Engineer: What is the target?

Analyst: It is an actinobacterial-type integration host factor, a DNA-binding protein, from an unclassified Rhodococcus. The sequence may cover just one domain.

Engineer: The binder is a 113-residue nanobody. Both chains are numbered sequentially, without an antibody numbering scheme.

Target: MADVPALTSEERAEAWAKAAAIRKARRDILLAVQTGQLTVSDVLEHAETNAIVSKTWVSALMKALPGADAVWASQILKELSIADNQRIGGLSAKQRQDLLGITTRRWDRGG

Starting binder: EVQLVESGGGVVQPGGSLRLSCVASRITVRLPVIAWYRQTPGNQRDWLATINRKGSTRYADSVKGRFTVSRDNAKNTVYLQMNSLRPEDTALYYCRDLFLGYWGQGTLVTVSS

Predicted starting complex, target first:
Amino acid sequence: MADVPALTSEERAEAWAKAAAIRKARRDILLAVQTGQLTVSDVLEHAETNAIVSKTWVSALMKALPGADAVWASQILKELSIADNQRIGGLSAKQRQDLLGITTRRWDRGG
Amino acid sequence: EVQLVESGGGVVQPGGSLRLSCVASRITVRLPVIAWYRQTPGNQRDWLATINRKGSTRYADSVKGRFTVSRDNAKNTVYLQMNSLRPEDTALYYCRDLFLGYWGQGTLVTVSS
């Protein structure tokens, strides 16, 4: 009596569609950052109310910034004591403040 | 699920003005970050402007100075004020919640003499 019933083909299709929608929503948010439609401040504010934002890696957000690359993103995370697998929702108040300070100086003051 | 409803489109002469509105369908929904887009036939939707919950705004270069986005949080409404309209502003205009990804149905703006 320990067997869990297998998902029906409808249930598998629904799970796949939900996962795809989450991936698309995350991609769209990061693209909006990359193209200047959203700021880092807007994204960080939404971590408390948006699970997709909250569960997004900080490294993914940093790499989305215009002109950013993986080397730069890794260096900033290390400098700010943010783990490689840190999610946005897990940032401390100090980490958020430091991250905003660095990103504001580079992207908000002159593009 | 939240739906966004655009309104205020219509026909105007070049040089004219229109104000578009974007309203969330559910009364408990705040509109945290709303962007306006437009689409002409055969083309991708072009981003025009974004307004965040605190009223801070960003604009595409193509509309800066002519379009103004604003919000009235008491009415849960975001506005796009379009001034000095040109024939090339003829398009279907959409609002979008940038974090939830919802689109409205669009409202048509036609600028013709």

Where does it sit?

Analyst: On helices bearing the target's D28, I29, D42, E45 and H46, and on the loop from G36 to T39. The binder's CDR3 meets hydrophobic side chains there, while its CDR2 and framework make largely polar contacts. Every structure and binding outcome here comes from a prediction model rather than a measurement.

Engineer: Is the first substitution, R58N, expected to enhance or reduce affinity?

Analyst: It is expected to reduce it. In CDR2, the binder's R58 hydrogen-bonds to the backbone of target G36 and lies against T39. Asparagine is polar too, but may be too short to reach. The variant has no reliable pose, and the starting design remains the baseline.

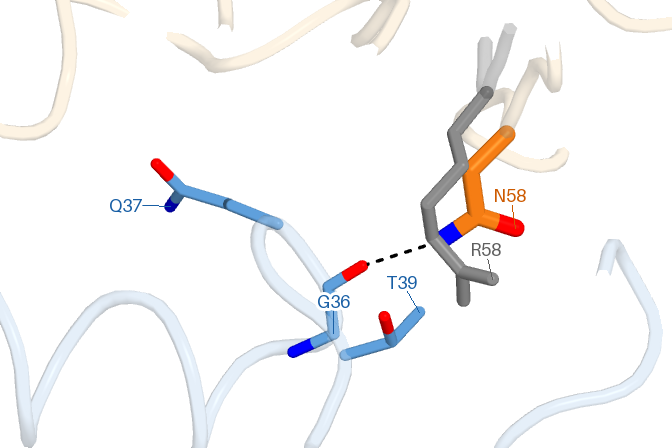
R58N near target G36, Q37 and T39, with the old side chain gray, the new one orange and target residues blue. Here and below, any dashes link polar atoms that lie close in one sampled model; the discussion ignores those that don't recur across predictions.

Engineer: What does L98Y+F99L do to binding?

Analyst: It greatly weakens predicted binding. In CDR3, L98 rests against target L38, while F99 nestles among target I29, L38, D42, V43, H46 and V53, its backbone hydrogen-bonding to N50. The variant cannot be placed with confidence. Tyrosine could crowd the site or leucine could underfill it, and this trial cannot separate the two.

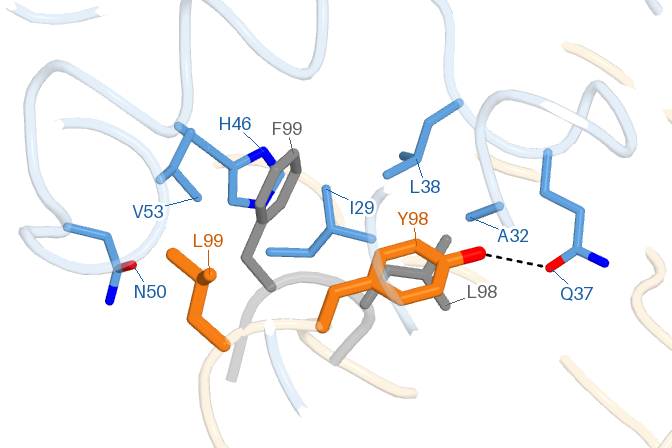
L98Y+F99L near target I29, L38, H46 and V53.

Engineer: Does K54G disrupt association with the target?

Analyst: No, predicted association is about the same. The binder's K54, in CDR2, forms a salt bridge with target E45, and glycine keeps no lasting contact. The bridge seems to contribute little, perhaps because water competes for both charges. The baseline keeps lysine.

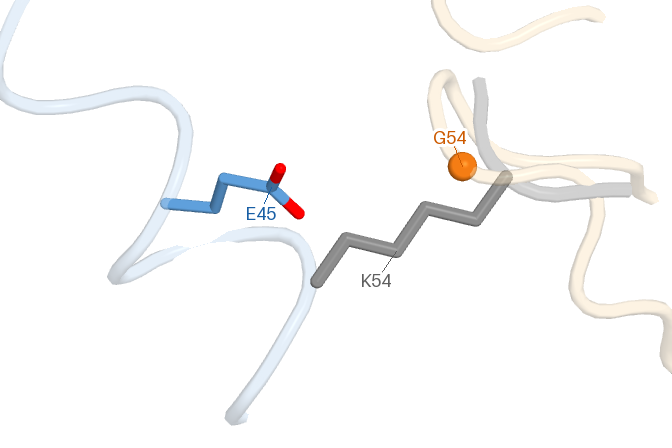
K54G beside target E45.

Engineer: Tighter, looser or the same with V33P+L98V?

Analyst: Much looser, by prediction, with no dependable pose. The binder's V33, in CDR1, grazes target L38 and H46, and its L98 also meets L38. Proline restricts the backbone and valine shortens the reach at 98, so either could be responsible.

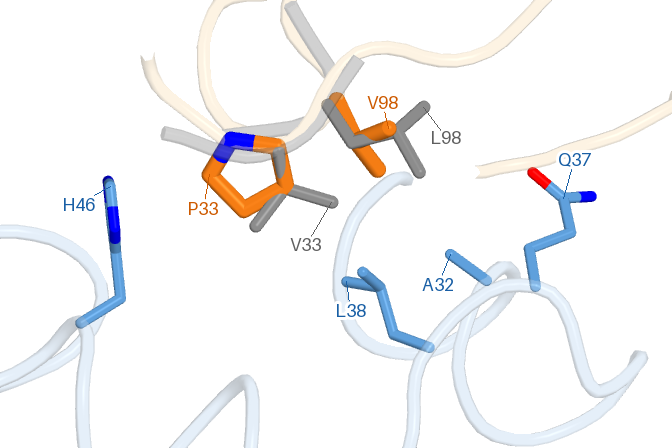
V33P+L98V near target Q37, L38 and H46.

Engineer: Does R96D improve affinity?

Analyst: No, predicted affinity drops sharply. The binder's R96, in CDR3, forms a salt bridge with target D28 while sitting close to the like-charged K24. Aspartate might suit K24, but it would face D28 with another negative charge. That is a plausible cause, though the pose is too uncertain to show it.

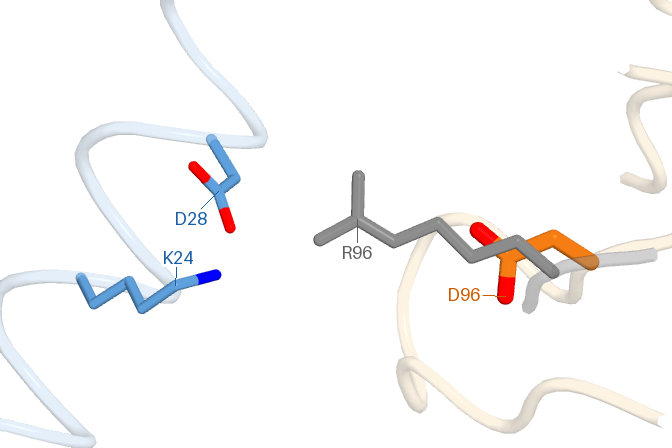
R96D near target K24 and D28.

Engineer: Is R96K likely to hurt the interaction?

Analyst: No, it is predicted to help, and it becomes the baseline. Lysine only brushes target D28, so the salt bridge goes, but so does the close approach to K24. The binder's R53 also gains contact with target H46. Taken with the aspartate result, this suggests that a positive charge suits the position, and that a less bulky one sits more comfortably near K24.

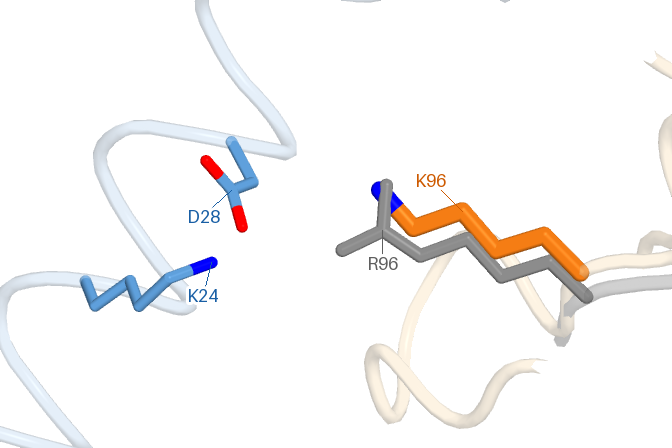
R96K near target K24 and D28.

Engineer: Should F99E raise or lower affinity?

Analyst: It is expected to lower it greatly, and no convincing pose remains. The binder's phenylalanine ring sits against target I29, L38, V43 and V53. Glutamate would bring a charge into that hydrophobic pocket, next to the acidic D42, probably losing the packing and paying a price for shedding water.

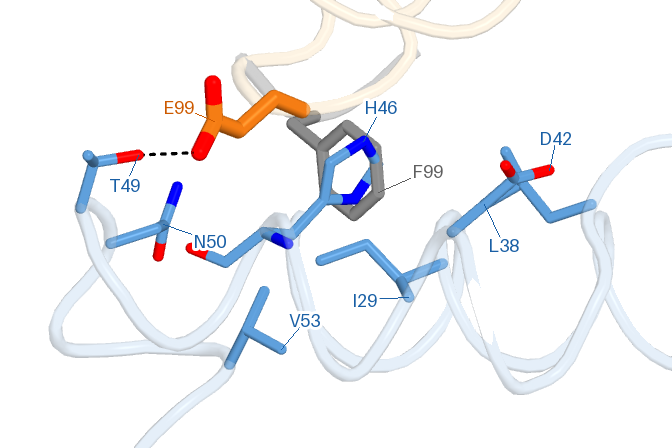
F99E near target I29, L38, D42, H46 and V53.

Engineer: What happens to binding with R58H+F99W?

Analyst: Predicted binding is much weaker, and the placement becomes unreliable. Histidine may not reach the backbone of target G36 as arginine does. Tryptophan keeps position 99 aromatic but may be too large for the pocket. Neither can be blamed individually.

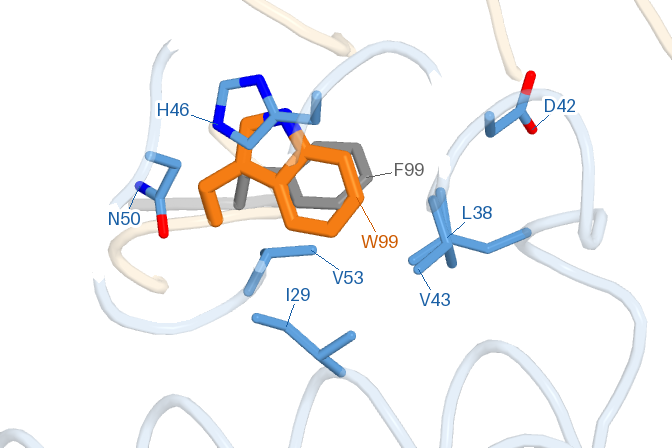
The F99W part of the pair, near target I29, L38, V43, H46 and V53.

Engineer: Does R58E disturb the association?

Analyst: Yes, predicted association is severely disrupted, with no trustworthy pose. Arginine donates a hydrogen bond to the backbone of target G36 and lies along T39. Glutamate cannot normally donate that bond, and it reverses the charge. Since asparagine also fares poorly, both reach and positive charge may matter here.

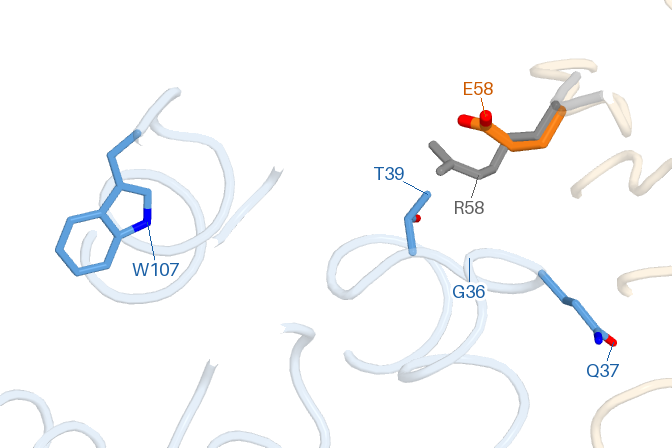
R58E near target G36, Q37, T39 and W107.

Engineer: What is the verdict on V33Y+F99L?

Analyst: Far looser in the prediction, which finds no clear docking arrangement. Tyrosine adds bulk where valine just skims target L38 and H46, and leucine removes the ring from the pocket. Both variants carrying F99L fare badly, which casts suspicion on it, but each has a second substitution.

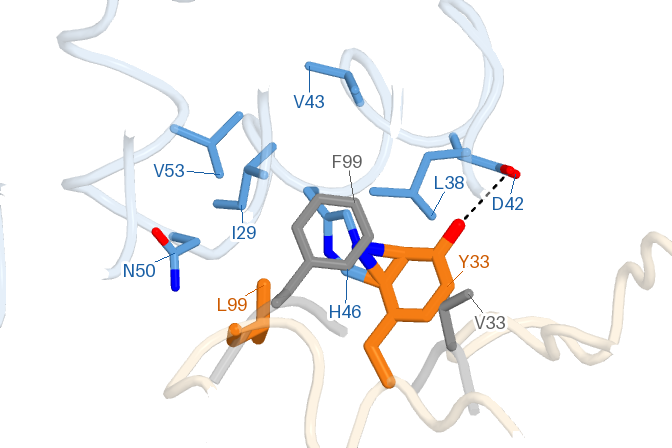
V33Y+F99L near target I29, L38, V43, H46 and V53.

Engineer: Does affinity improve with L31I?

Analyst: Yes, predicted affinity improves, and L31I joins R96K in the baseline. Neither leucine nor isoleucine at this CDR1 position holds a steady contact with the target, so the contacts do not explain the gain. Branching closer to the backbone might alter the loop's preferred shape.

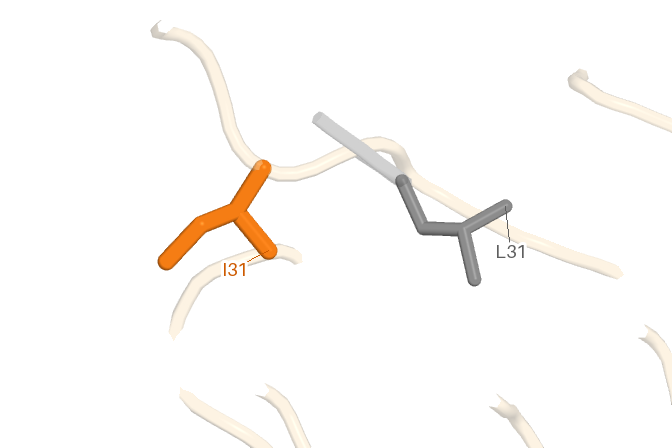
L31I, with the old binder laid onto the new pose and no target residue close enough to draw.

Engineer: Would T28S+P32S harm the interaction?

Analyst: No, the pair should help, according to the prediction, and both are carried forward. These CDR1 positions have no persistent target contact before or after, as the binder's P32 has already lost its initial contact with target H46. Elsewhere, the binder's V33 now settles against target L38, and its R53 gains a hydrogen bond to target T49. The serines may let neighbouring residues seat better, but neither earns the credit alone.

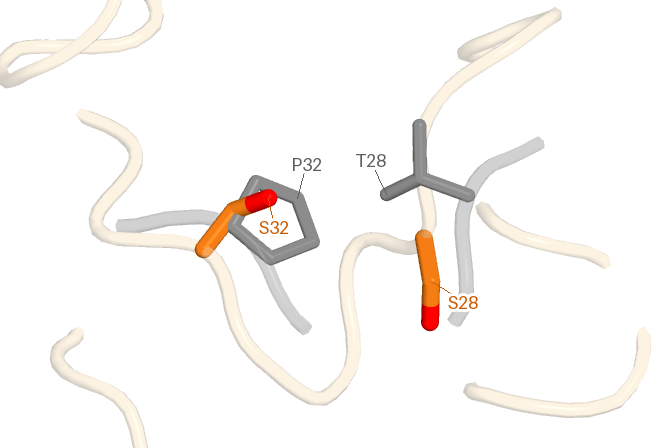
T28S+P32S, with the old binder laid onto the new pose and no target residue close enough to draw.

Engineer: Is K54E expected to enhance affinity or reduce it?

Analyst: It is expected to do neither. In this baseline, K54 makes only glancing contact with target E45. Glutamate puts a like charge near E45 without a notable cost. Together with the glycine result, that suggests a tolerant position at the edge of the interface. The baseline is unchanged.

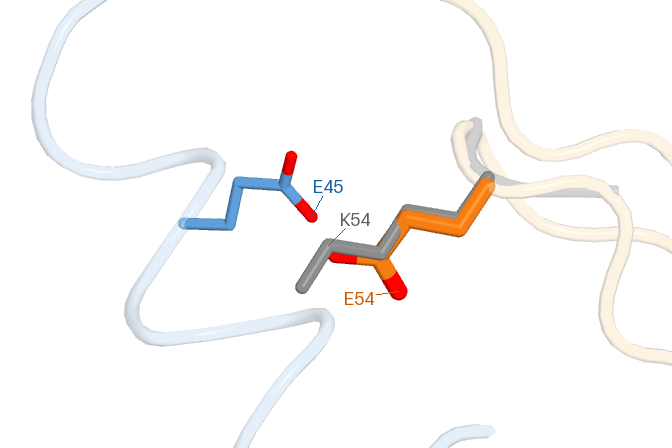
K54E beside target E45.

Engineer: How does T50I+R58I affect binding?

Analyst: It weakens predicted binding a great deal, leaving the pose unresolved. In CDR2, the binder's T50 hydrogen-bonds to the backbone of target Q37, and its R58 now bonds to the backbones of both G36 and G111. Isoleucine side chains can make none of these bonds, which could leave backbone groups without partners. The individual costs are unknown.

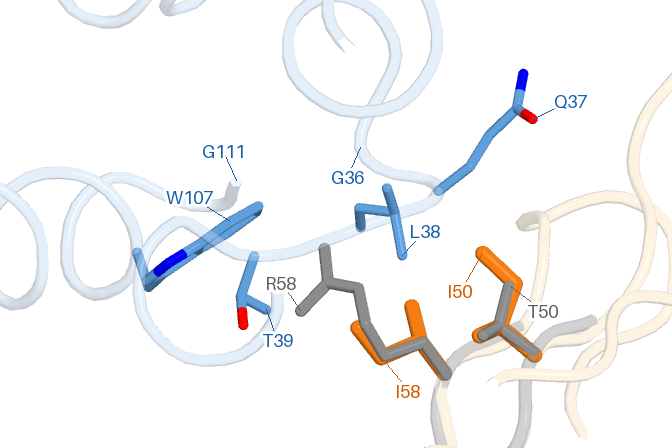
T50I+R58I, with the variant laid onto the earlier design's pose, near target G36, Q37, T39 and G111.

Engineer: Does L98V by itself disrupt association?

Analyst: No, predicted association is essentially unaffected. Valine meets target L38 as leucine does, so a smaller hydrophobic side chain appears sufficient. This points toward proline as the trouble in V33P+L98V, although the baseline has changed since then. Leucine stays.

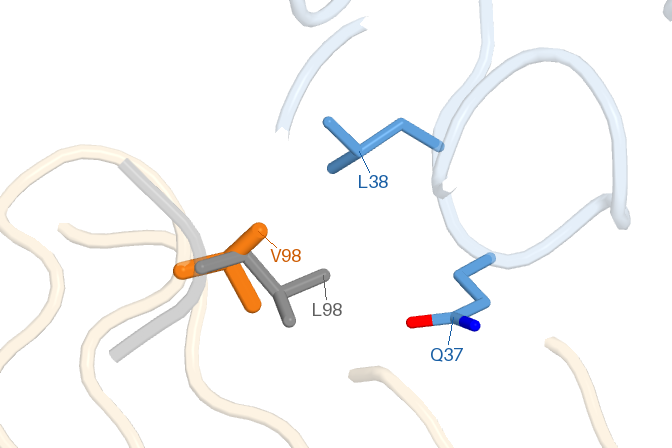
L98V beside target Q37 and L38.

Engineer: Is V33A+R53E tighter, looser or the same?

Analyst: It is predicted to be far looser. Alanine retains only a trace of valine's contact with target L38. In CDR2, the binder's R53 lies against target E45 and H46 and hydrogen-bonds to H46 and T49. Glutamate keeps most of that, but loses T49 and brings a like charge close to E45. The binder's F99 also loses its backbone bond to target N50, while its I31 gains one to H46. Poorer packing and repulsion may both contribute.

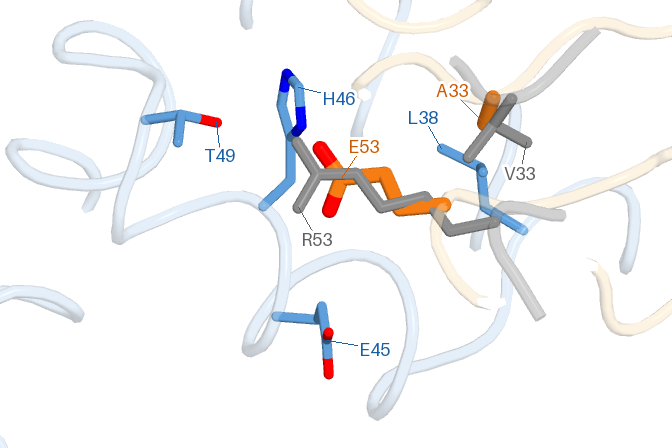
V33A+R53E near target L38, E45, H46 and T49.

Engineer: Is affinity any better with L98K?

Analyst: No, computed affinity falls steeply, and the binder has no well-defined placement. Leucine and valine both offer target L38 a nonpolar surface. Lysine would put a charge against it, which is probably costly if water cannot get in.

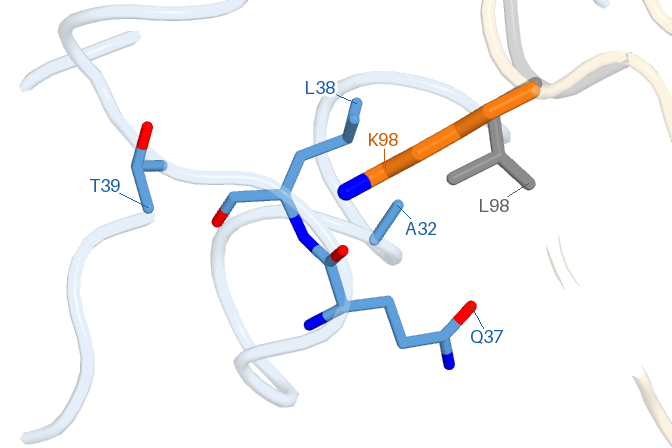
L98K, with the variant laid onto the earlier design's pose, near target Q37, L38 and T39.

Engineer: Is R53S likely to damage the interaction?

Analyst: No, the predicted interaction stays about the same. Serine gives up arginine's contacts with target E45 and T49 and only lightly meets H46. The binder's I31 gains a backbone hydrogen bond to H46, which may compensate. Despite its extensive contacts, arginine looks dispensable, though the baseline retains it.

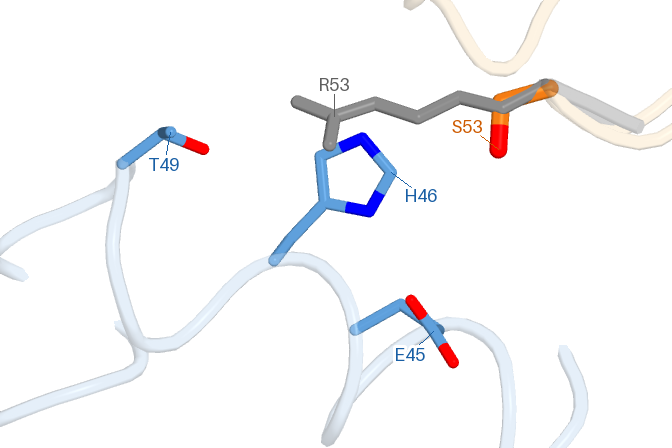
R53S near target E45, H46 and T49.

Engineer: Should R53E+K54S enhance or reduce affinity?

Analyst: It is expected to reduce it. Glutamate at 53 still hydrogen-bonds to target H46, but again loses T49 and sits close to the like-charged E45. Serine at 54 loses lysine's faint contact with E45. The binder's R58 gains contacts with target Q37 and L38 and a salt bridge with D42, while its F99 loses contact with D42. Because position 54 tolerates other substitutions, glutamate at 53 is the likelier cause, though it is never tried alone.

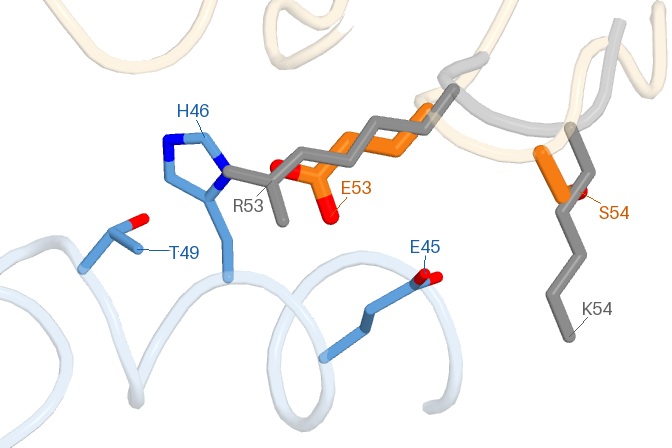
R53E+K54S near target E45, H46 and T49.

Engineer: Which design is best overall?

Analyst: The one carrying T28S+L31I+P32S+R96K. It is predicted to bind far better than the starting design, with a confidently modelled interface.

Final binder: EVQLVESGGGVVQPGGSLRLSCVASRISVRISVIAWYRQTPGNQRDWLATINRKGSTRYADSVKGRFTVSRDNAKNTVYLQMNSLRPEDTALYYCKDLFLGYWGQGTLVTVSS

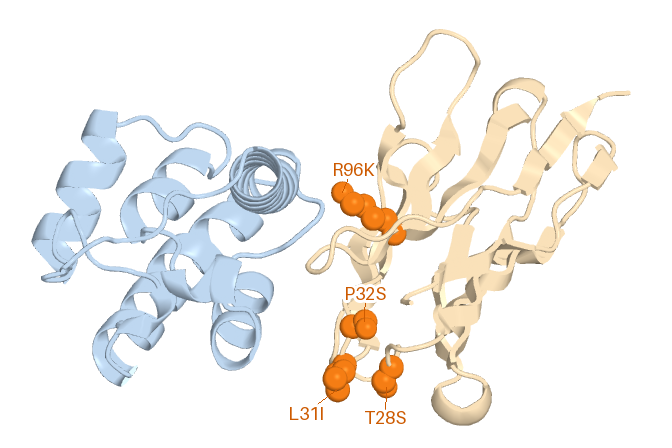
The whole final complex, with the target pale blue, the binder pale orange and the side chains that differ from the start as orange spheres.

Engineer: What does this target want from a binder?

Analyst: The predictions favor a hydrophobic centre with hydrogen bonds around it. The binder's F99 fills the pocket lined by target I29, L38, V43 and V53, and no variant replacing it holds up. Target L38 is also met by valine at binder position 33 and by leucine or valine at 98.

Around that centre, the predictions favor keeping the binder's R58, a long, positive donor to the target's backbone at G36 and G111. The binder's Y37, W47 and T50 hold target Q37, and its N52 bonds to target D42, although none of these four is tested alone. Lysine is preferred at binder position 96, as are isoleucine at 31 and the serine pair at 28 and 32, where the CDR1 benefits appear indirect. Position 54 is tolerant, and 53 accepts arginine or serine.

The predictions argue against acidic side chains at binder positions 58, 96 and 99, and probably 53, as well as asparagine at 58 and lysine at 98. Proline, tyrosine or alanine at 33, and leucine or tryptophan at 99, also call for caution, though that evidence comes only from paired substitutions.